The target was HypC, a small bacterial protein that assists in the maturation of hydrogenases.

Target sequence: MCLAIPGRVLSTVGDDPLTRVARVDFGGIVKEINLAFTPEAEIGDYVLVHVGFAITVIDEAEAARVFEHLERIGEIEAELESGPAS

Its binding site combined the N-terminus, several strands and loops, and a helical stretch toward the C-terminus. The binder was an antibody Fv.

Starting design: VH: EVQLVQSGAEVKKPGASVKVSCKASGYTFTYYIIHWVRQAPGQGLEWIGGILFNGSFIIYRRKFQGRVTMTADTSTSTVYMELSSLRSEDTAVYYCAREDIYPFEYWGQGTLVTVSS VL: DVQVTQSPSSLSASVGDRVTITCRSSQSPEDSFGDNYLSWYLHKPGKAPQLLIYEASNRASGVPDRFSGSGSGTDFTLTISSLQPEDFATYYCMQELPENTTFGQGTKVEIK

Backbone model:
């Protein structure tokens, strides 16, 4: 899972901080993410995920800026590629 | 395009501390982790720890917990690794490496730290 | 702590030989999506390590087709199908877990 793609916390399961997990939405793909490093994460938060664990919580405005950057990078790469964009 | 430039070689006495810098340049629009990896003479690669570029996530290998401190300065895109209470076995080349989309794709040039009496 | 063991520790080979290096871990690097966080690096004296393979089987950009990775569970393999003069180096596997990243001890590939 790429550090550059924030995910939105949809739900959490478990009361134990060491085993608590979240279902996280990455643009329509939902994945189970361990919250052991981010016990403060709540439903509606955005998280950065590394190796199946959330490593930081970011606010919605920052997540939007990240998505904007990814979109621009994707446009640049498509213009440099001779093949289909997707 | 992404480039990691480390600070220069250091010679230290046992018991001292060393602080090595790693400056990132190029495309830095995304989140990335800077890892520190060392290689002592005649030895393999050894992971020390990692820091998210903005300092909000830090993890150290247990062996180094208590002797290593990593910090970040987002205004200069620079991270630092400080290793204290140096011993002769800390003599090594210290590398920084960047992980974002791919693991450890970009590496700094290495910094030789020599600990001798 | 996770233990990552490579074998062999060293080998001698000739240009054109097929070389196989194995990496065994005490804990699977597979996440809940089936992705294996195991990578392979090439390291020559005086140079920084170079990423060869990520996620067990994907070649990094610019890595020749002769390099391939495979494996699952706790056992992974790097294969060089036809060894070239520039391939004499030390090879490392690396496993990432959220709380710990571990290199294998290295495999030195020497000219026979």
């Amino acid at each position: 899972m790429c550090l550059a793609i924030p995910g939105r916390v949809l739900s959490t399961v478990g009361d134990d901080p060491l085993t608590r997990v979240a279902r996280v939405d990455f643009g329509g793909i939902v994945k189970e993410i361990n919250l052991a490093f981010t016990p403060e994460a709540e439903i509606g938060d955005y998280v950065l995920v590394h190796v199946g664990f959330a490593i930081t919580v970011i606010d919605e405005a920052e997540a939007a800026r990240v998505f904007e950057h990814l979109e621009r990078i994707g446009e640049i790469e498509a213009e440099l590629e001779s093949g289909p964009a997707s | 395009e992404v480039q990691l430039v480390q600070s220069g070689a250091e010679v230290k006495k046992p018991g001292a501390s060393v602080k090595v810098s790693c400056k990132a340049s190029g495309y830095t629009f995304t989140y990335y982790i800077i890892h520190w990896v060392r290689q002592a003479p005649g030895q393999g690669l050894e992971w020390i720890g990692g820091i998210l570029f903005n300092g909000s996530f830090i993890i150290y290998r247990r062996k180094f917990q208590g002797r290593v401190t990593m910090t970040a300065d987002t205004s200069t895109s620079t991270v630092y690794m400080e290793l204290s209470s140096l011993r002769s076995e800390d003599t090594a080349v210290y590398y920084c490496a960047r992980e974002d989309i791919y693991p450890f794709e970009y590496w700094g040039q290495g910094t030789l730290v020599t600990v001798s009496s | 702590d996770v233990q990552v063991t490579q074998s062999p520790s060293s080998l001698s080979a000739s240009v054109g030989d097929r070389v196989t290096i194995t990496c065994r871990s005490s804990q699977s690097p597979e996440d809940s999506f089936g992705d294996n966080y195991l990578s392979w690096y090439l390291h020559k004296p005086g140079k920084a390590p170079q990423l060869l393979i990520y996620e067990a089987s994907n070649r990094a950009s610019g890595v020749p087709d002769r390099f391939s990775g495979s494996g699952s569970g706790t056992d992974f393999t790097l294969t060089i199908s036809s060894l070239q003069p520039e391939d004499f180096a030390t090879y490392y596997c690396m496993q990432e877990l959220p709380e710990n990243t571990t290199f294998g001890q290295g495999t030195k590939v020497e000219i026979k």

Binder residues carry the prefix H: (heavy chain) or L: (light chain), and unprefixed residues belong to HypC. Numbering is sequential along each chain. All structures and binding effects described here were predicted, and none were measured.

## Step 1: H:Phe29Arg and H:Glu99Tyr

The mutations H:Phe29Arg and H:Glu99Tyr gave a poorer predicted binder than the starting design, which remained the current lead. In CDR-H1, H:Phe29 had rested against helical His69, whereas arginine only grazed His69 and Ile73. In CDR-H3, tyrosine still touched His50 but lacked the glutamate's hydrogen bond, and L:Glu96 also lost its bond to that histidine. Either mutation could have been responsible.

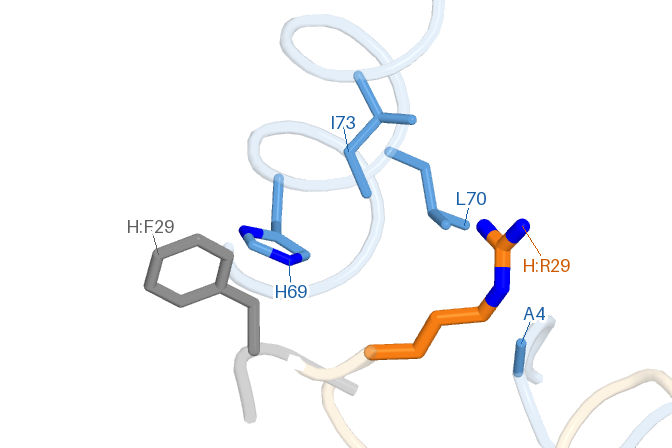
H:Phe29Arg is shown with the old side chain in gray, the new one in orange, and target residues including His69 and Ile73 in blue. Throughout, dashed lines are the polar contacts of just the one model drawn; the text goes by what most predictions agree on, which may be fewer bonds.

## Step 2: H:Tyr31Val and H:Glu99Leu

Pairing H:Tyr31Val with H:Glu99Leu was predicted to impair binding, and neither was kept. The CDR-H1 tyrosine had contacted Leu48, Ile58 and Val66 and hydrogen-bonded to Glu62; the shorter valine met Leu3 and Val66. Leucine gave up the glutamate's contact with His50 and only brushed Cys2. The binder also shifted, and new hydrogen bonds from H:Thr30 to Glu62 and H:Tyr32 to His69 apparently did not compensate.

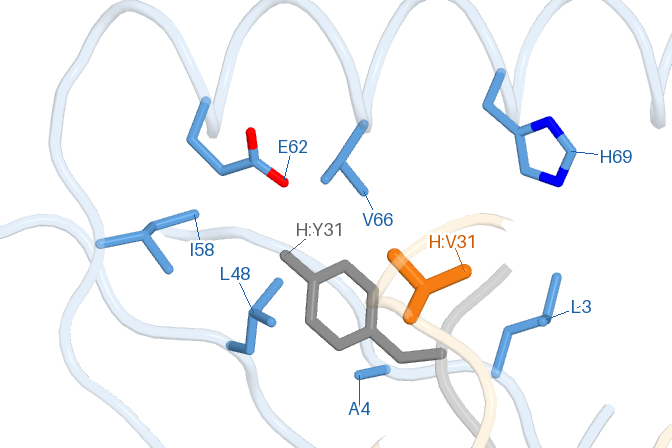
H:Tyr31Val is shown with Leu3, Leu48, Ile58, Glu62 and Val66.

## Step 3: L:Pro98Ile

With L:Pro98Ile, the design outperformed the start in silico and became the current lead. This CDR-L3 proline had sat against Phe37, Val51 and Phe53. Isoleucine kept those contacts and reached His50, while neighboring L:Glu99 settled against Phe37. A larger, branched side chain probably filled this hydrophobic patch better, enough to outweigh lost hydrogen bonds from H:Glu99 to His50 and from L:Tyr37 to the Met1 backbone.

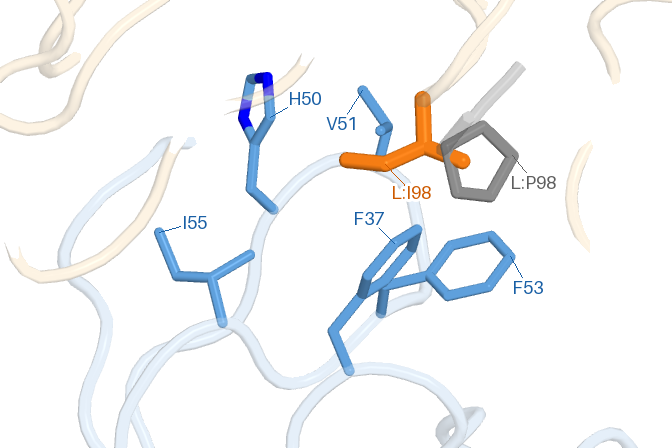
L:Pro98Ile is shown with Phe37, His50, Val51 and Phe53.

## Step 4: H:Ile101Phe and L:Pro29Ala

The variant carrying H:Ile101Phe and L:Pro29Ala was predicted to bind more tightly, so both were carried forward. In the current lead, H:Ile101 of CDR-H3 had touched Leu70 and Ile73. Phenylalanine met Cys2, Ala4 and Leu70, its broad ring spanning the N-terminus and the helix. That bridging plausibly helped, since position L:29 in CDR-L1 had no consistent target contact before or after. An indirect benefit from removing the proline remained possible.

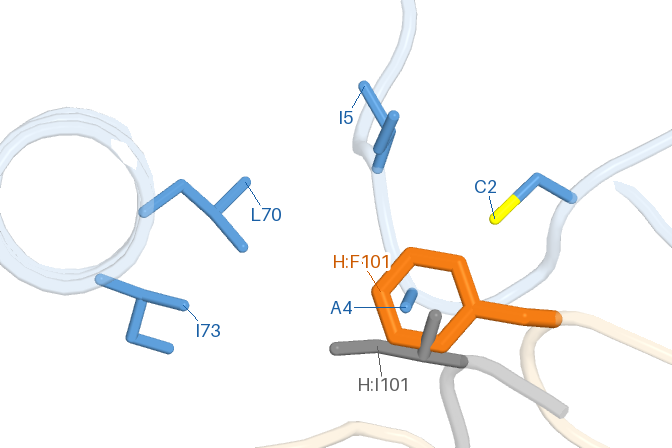
H:Ile101Phe is shown with Cys2, Ala4, Leu70 and Ile73.

## Step 5: H:Phe57Ile

On its own, H:Phe57Ile underperformed in silico and was dropped. The CDR-H2 phenylalanine had covered both Phe37 and Ile55, but isoleucine reached only Ile55. Contacts from H:Leu52 to Thr56, H:Ile59 to Phe37 and L:Ile98 to His50 also disappeared. Both side chains are hydrophobic, so the ring's reach and flat shape were probably what mattered.

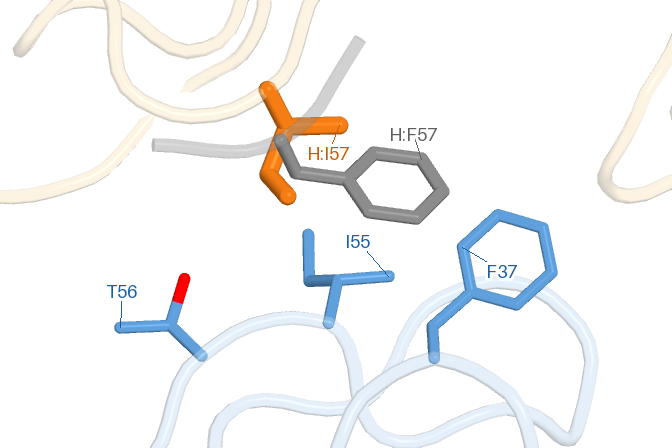
H:Phe57Ile is shown with Phe37, Ile55 and Thr56.

## Step 6: H:Ile33Thr and H:Phe57His

Together, H:Ile33Thr and H:Phe57His made a far poorer predicted binder, and the current lead stood. H:Ile33 in CDR-H1 had nestled among Leu3, His50 and Ile55; the smaller, polar threonine scarcely reached Leu3. Histidine preserved the ring contacts with Phe37 and Ile55, though H:Leu52 lost Ile55 and CDR-L3 lost some packing. Added polarity may have suited this largely nonpolar surface poorly at either position.

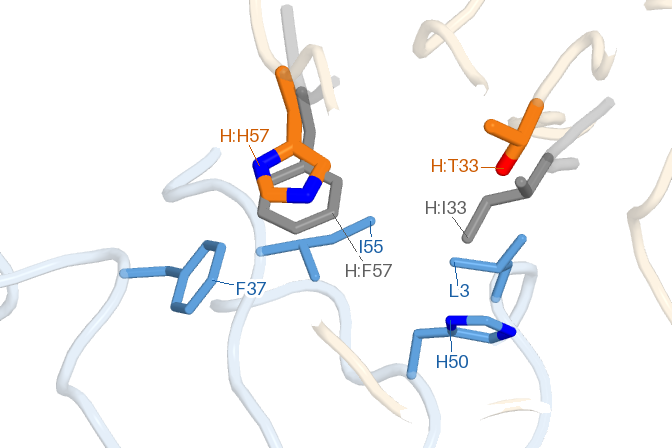
H:Ile33Thr and H:Phe57His are shown with Leu3, Phe37, His50 and Ile55.

## Step 7: L:Glu96Leu

Predicted binding was about the same with L:Glu96Leu, which was not adopted. The CDR-L3 glutamate had hydrogen-bonded to His50 and touched Val51, and leucine retained only Val51. Meanwhile, H:Glu99 regained its bond to His50 and H:Phe101 reached Ile73, which may have offset the loss.

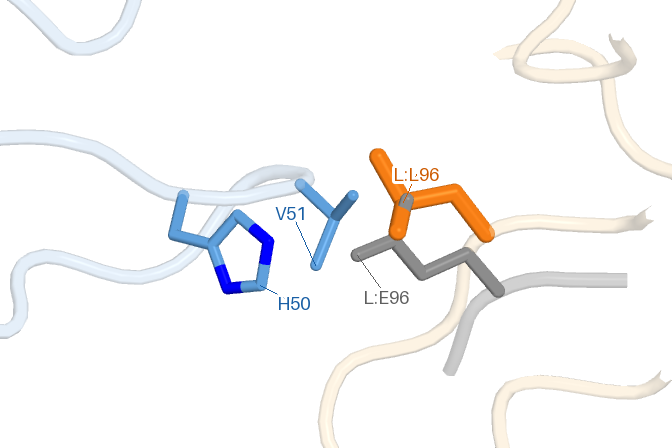
L:Glu96Leu is shown with His50 and Val51.

## Step 8: H:Tyr27Leu and L:Leu97Lys

Combining H:Tyr27Leu and L:Leu97Lys roughly matched the current lead in silico, and neither was retained. The CDR-H1 tyrosine had leaned on Ile73, while leucine found no lasting partner. Position L:97 in CDR-L3 only skimmed Val51 with either side chain. Both positions seemed peripheral.

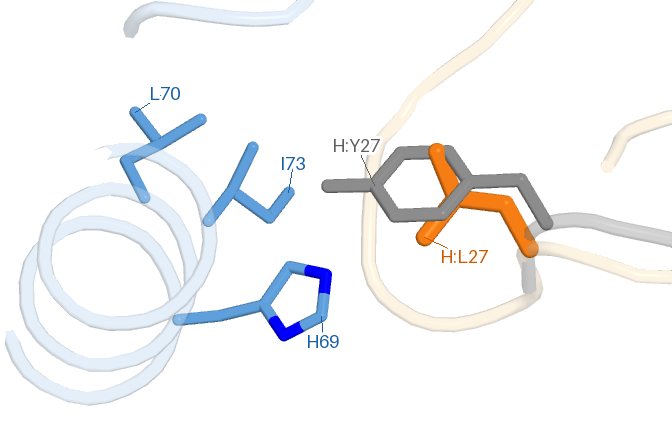
H:Tyr27Leu is shown with His69, Leu70 and Ile73.

## Step 9: H:Ile33Gly

The H:Ile33Gly variant was predicted to bind far more weakly and was discarded. Having no side chain, glycine lost the contacts with Leu3, His50 and Ile55. The binder shifted, with H:Leu52 trading Thr56 for His50 and H:Ile59 leaving Phe37. This single mutation suggested that H:Ile33 was a hydrophobic anchor, consistent with step 6, although glycine's flexibility may also have contributed.

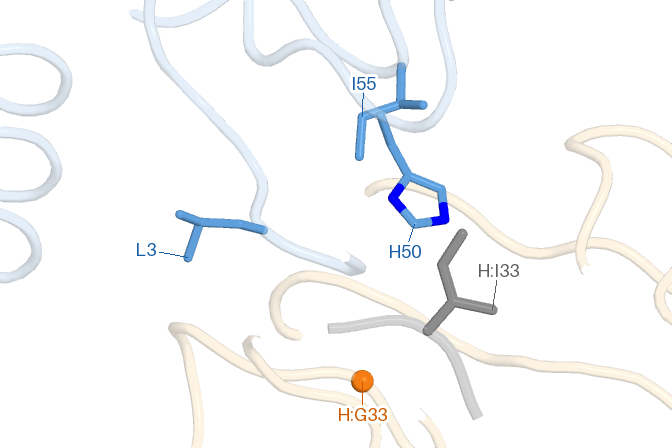
H:Ile33Gly is shown with Leu3, His50 and Ile55.

## Step 10: H:Tyr31Met and L:Glu96Tyr

With H:Tyr31Met and L:Glu96Tyr, the design was expected to be a much weaker binder, so both were set aside. Methionine touched Ala4 and Val66 but lost Leu48, Ile58 and the bond to Glu62. The new light-chain tyrosine met Cys2 instead of His50 and Val51, while H:Phe101 lost Cys2 and Ala4. Since leucine had been tolerated at L:96, tyrosine's bulk was a likelier problem than the missing charge, but its effect could not be separated from methionine's.

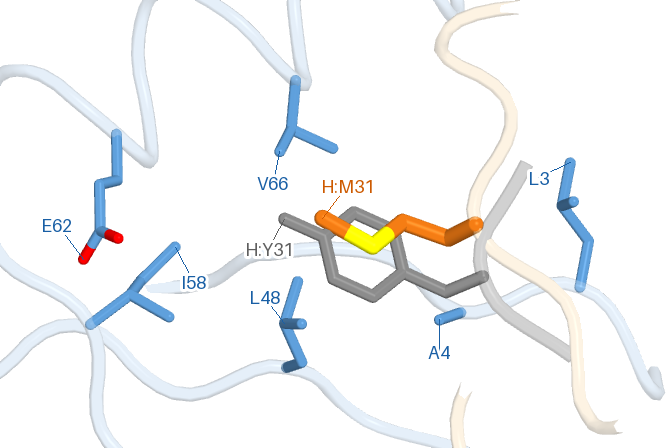
H:Tyr31Met is shown with Ala4, Leu48, Ile58, Glu62 and Val66.

## Step 11: H:Tyr31Asn and L:Phe33Asn

Introducing H:Tyr31Asn and L:Phe33Asn was predicted to improve binding, and both entered the current lead. H:Asn31 kept only Leu48 from the tyrosine's partners. In CDR-L1, L:Asn33 lay against Lys31 and Glu32 as phenylalanine had, but added a hydrogen bond to the Glu32 backbone; L:Ser32 also bonded to Glu32. An amide can pair with exposed backbone groups as a phenyl ring cannot, which may explain the gain, though neither mutation was tested alone. The tyrosine's extensive contacts were evidently dispensable in this combination.

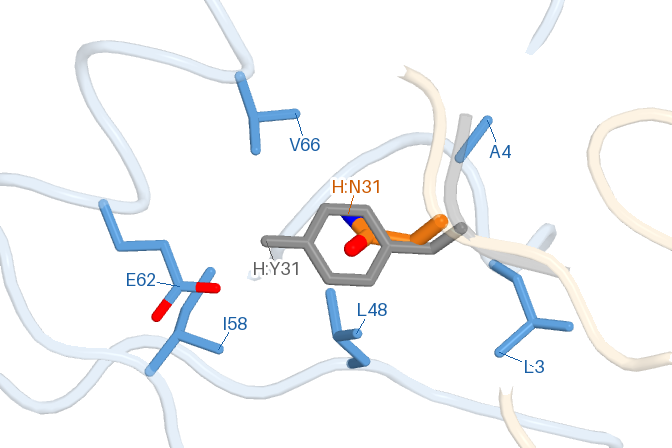
H:Tyr31Asn is shown with Leu48, Ile58, Glu62 and Val66.

## Step 12: L:Glu96Leu

Applied to the updated lead, L:Glu96Leu again left predicted binding essentially unchanged and was not kept. Leucine held on to Val51 and lost the His50 hydrogen bond, while L:Glu55 gained one to the Met1 backbone. Similar results in two backgrounds suggested that this bond to His50 offered little net benefit, perhaps because a carboxylate must shed water to form it.

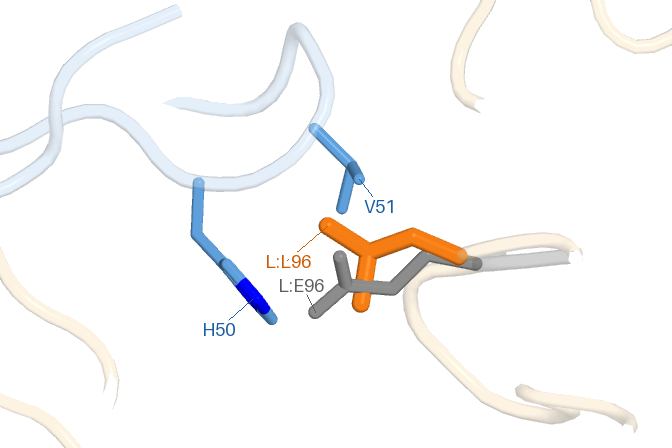
L:Glu96Leu is shown beside His50 and Val51.

## Step 13: H:Leu52Phe and L:Glu55Asp

H:Leu52Phe with L:Glu55Asp yielded a comparable predicted binder, leaving the current lead in place. In CDR-H2, phenylalanine kept leucine's contacts with Leu48, Ile55 and Thr56 and added Leu3. In CDR-L2, the shorter aspartate lost a marginal contact with Met1. There appeared to be room for a ring at H:52, without a clear reward for the extra packing.

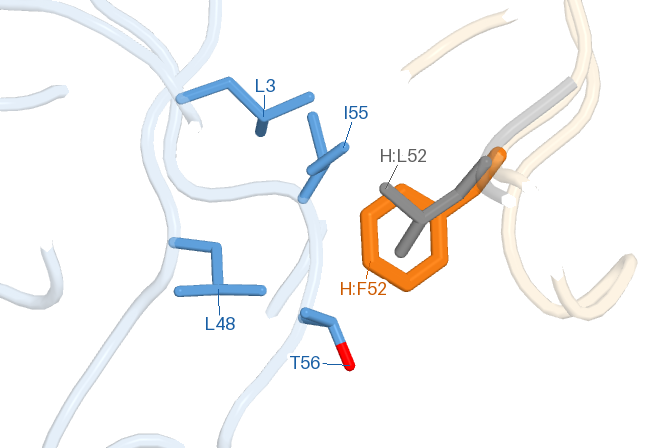
H:Leu52Phe is shown with Leu3, Leu48, Ile55 and Thr56.

## Step 14: L:Glu55Lys

The charge reversal L:Glu55Lys made little difference in silico and was not carried forward. Glutamate had only grazed Met1, and lysine brought a positive charge near the target's Lys31. Surrounding water and flexible side chains may have softened any repulsion.

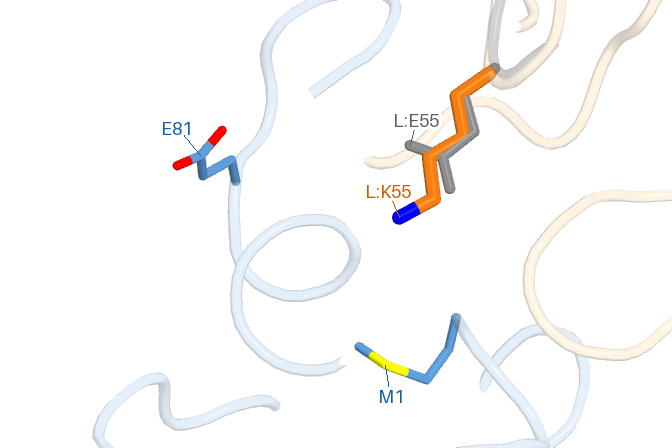
L:Glu55Lys is shown with Met1 and Glu81.

## Step 15: H:Phe29Ser and H:Phe101Gly

The pair H:Phe29Ser and H:Phe101Gly underperformed the current lead in silico and was rejected. Serine lost the packing against His69 and Ile73. H:Phe101 had by then contacted Ala4, Leu70, Ile73, Glu75 and Glu79, whereas glycine merely brushed Met1. The backbone hydrogen bond between H:Asp100 and Leu3 vanished too. Uncovering so much of the helical surface was a likely cause, with each ring's share unresolved.

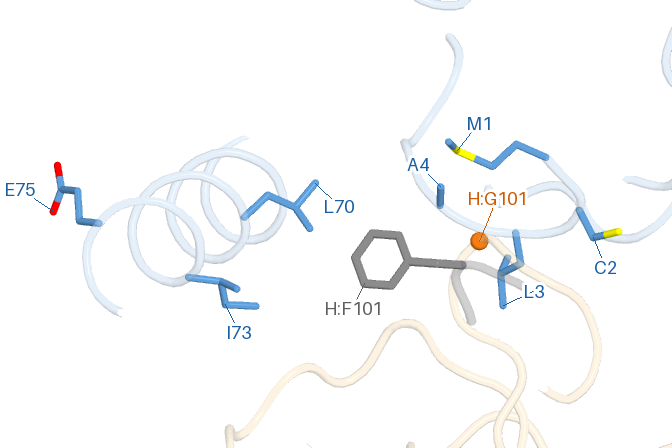
H:Phe101Gly is shown with Met1, Ala4, Leu70, Ile73 and Glu75.

## Step 16: H:Tyr102Leu and L:Ile98Leu

Predicted binding held about level with H:Tyr102Leu and L:Ile98Leu, and the current lead stayed. Position H:102 in CDR-H3 had no persistent target contact in either form. Leucine at L:98 lost His50 but still covered Phe37, Val51 and Phe53, suggesting that this patch accepted either branched side chain.

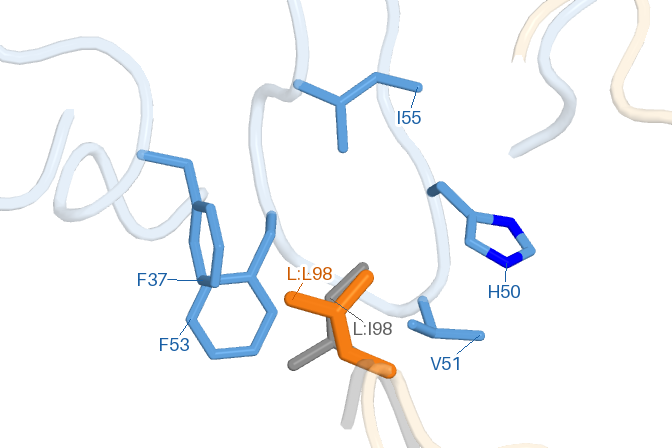
L:Ile98Leu is shown with Phe37, His50, Val51 and Phe53.

## Step 17: H:Phe29Thr and L:Asn33His

The design with H:Phe29Thr and L:Asn33His was expected to bind about as well as the current lead and did not replace it. Threonine exchanged the ring's packing against His69 and Ile73 for a hydrogen bond to His69. Histidine touched Ile29 and Lys31 but lost asparagine's bond to the Glu32 backbone. L:Ser32 switched its bond to that backbone, and L:Asp31 formed a salt bridge with Lys31, so polar gains may have balanced the losses.

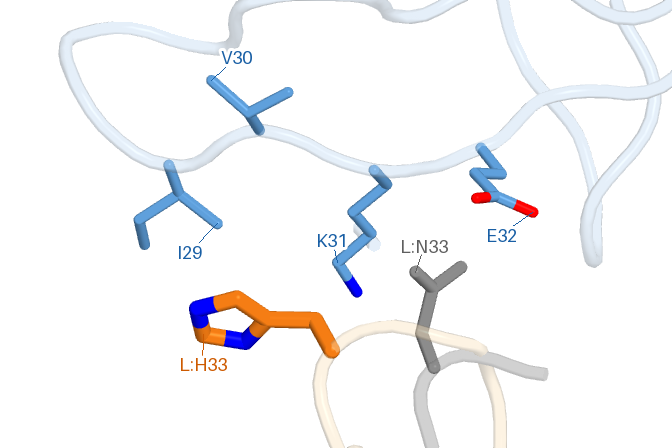
L:Asn33His is shown with Ile29, Val30, Lys31 and Glu32.

## The best design and what HypC favored

The best design came from step 11 and carried H:Tyr31Asn, H:Ile101Phe, L:Pro29Ala, L:Phe33Asn and L:Pro98Ile. It was a far better predicted binder than the start, with a confidently modelled interface.

Final design: VH: EVQLVQSGAEVKKPGASVKVSCKASGYTFTNYIIHWVRQAPGQGLEWIGGILFNGSFIIYRRKFQGRVTMTADTSTSTVYMELSSLRSEDTAVYYCAREDFYPFEYWGQGTLVTVSS VL: DVQVTQSPSSLSASVGDRVTITCRSSQSAEDSNGDNYLSWYLHKPGKAPQLLIYEASNRASGVPDRFSGSGSGTDFTLTISSLQPEDFATYYCMQELIENTTFGQGTKVEIK

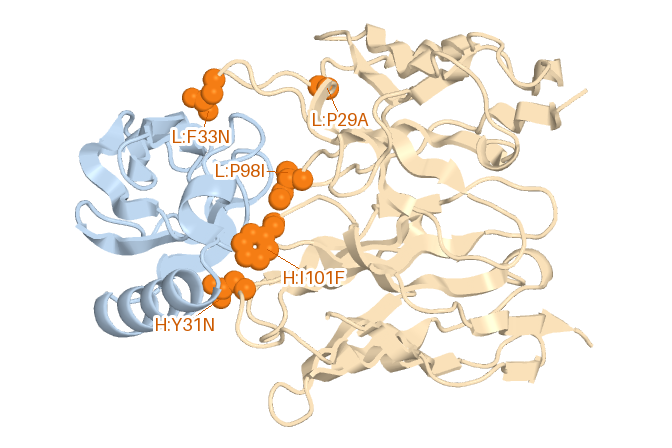
The whole complex is shown with HypC in pale blue, the binder in pale orange, and side chains that differ from the start as orange spheres.

The predictions favored a hydrophobic center. Single mutations gave the clearest evidence, supporting isoleucine at H:33 against Leu3 and His50, phenylalanine at H:57 across Phe37 and Ile55, and isoleucine at L:98 against Phe37, Val51 and Phe53. Paired mutations suggested that leucine also served at L:98, that H:52 accepted leucine or phenylalanine, and that a large ring suited H:101 between the N-terminus and the helical surface.

Beside Lys31 and Glu32, the predictions appeared to favor hydrogen-bonding residues such as L:Ser32 and L:Asn33, with L:Asp35 supplying a salt bridge to Lys31. The negative charges at L:55 and L:96 were dispensable. The changes to avoid were stripping the side chain from H:33 and removing the ring at H:57. Less certainly, the predictions also disfavored polar replacements at those positions, glycine at H:101, bulky tyrosine at L:96, and replacing H:Glu99 with leucine or tyrosine.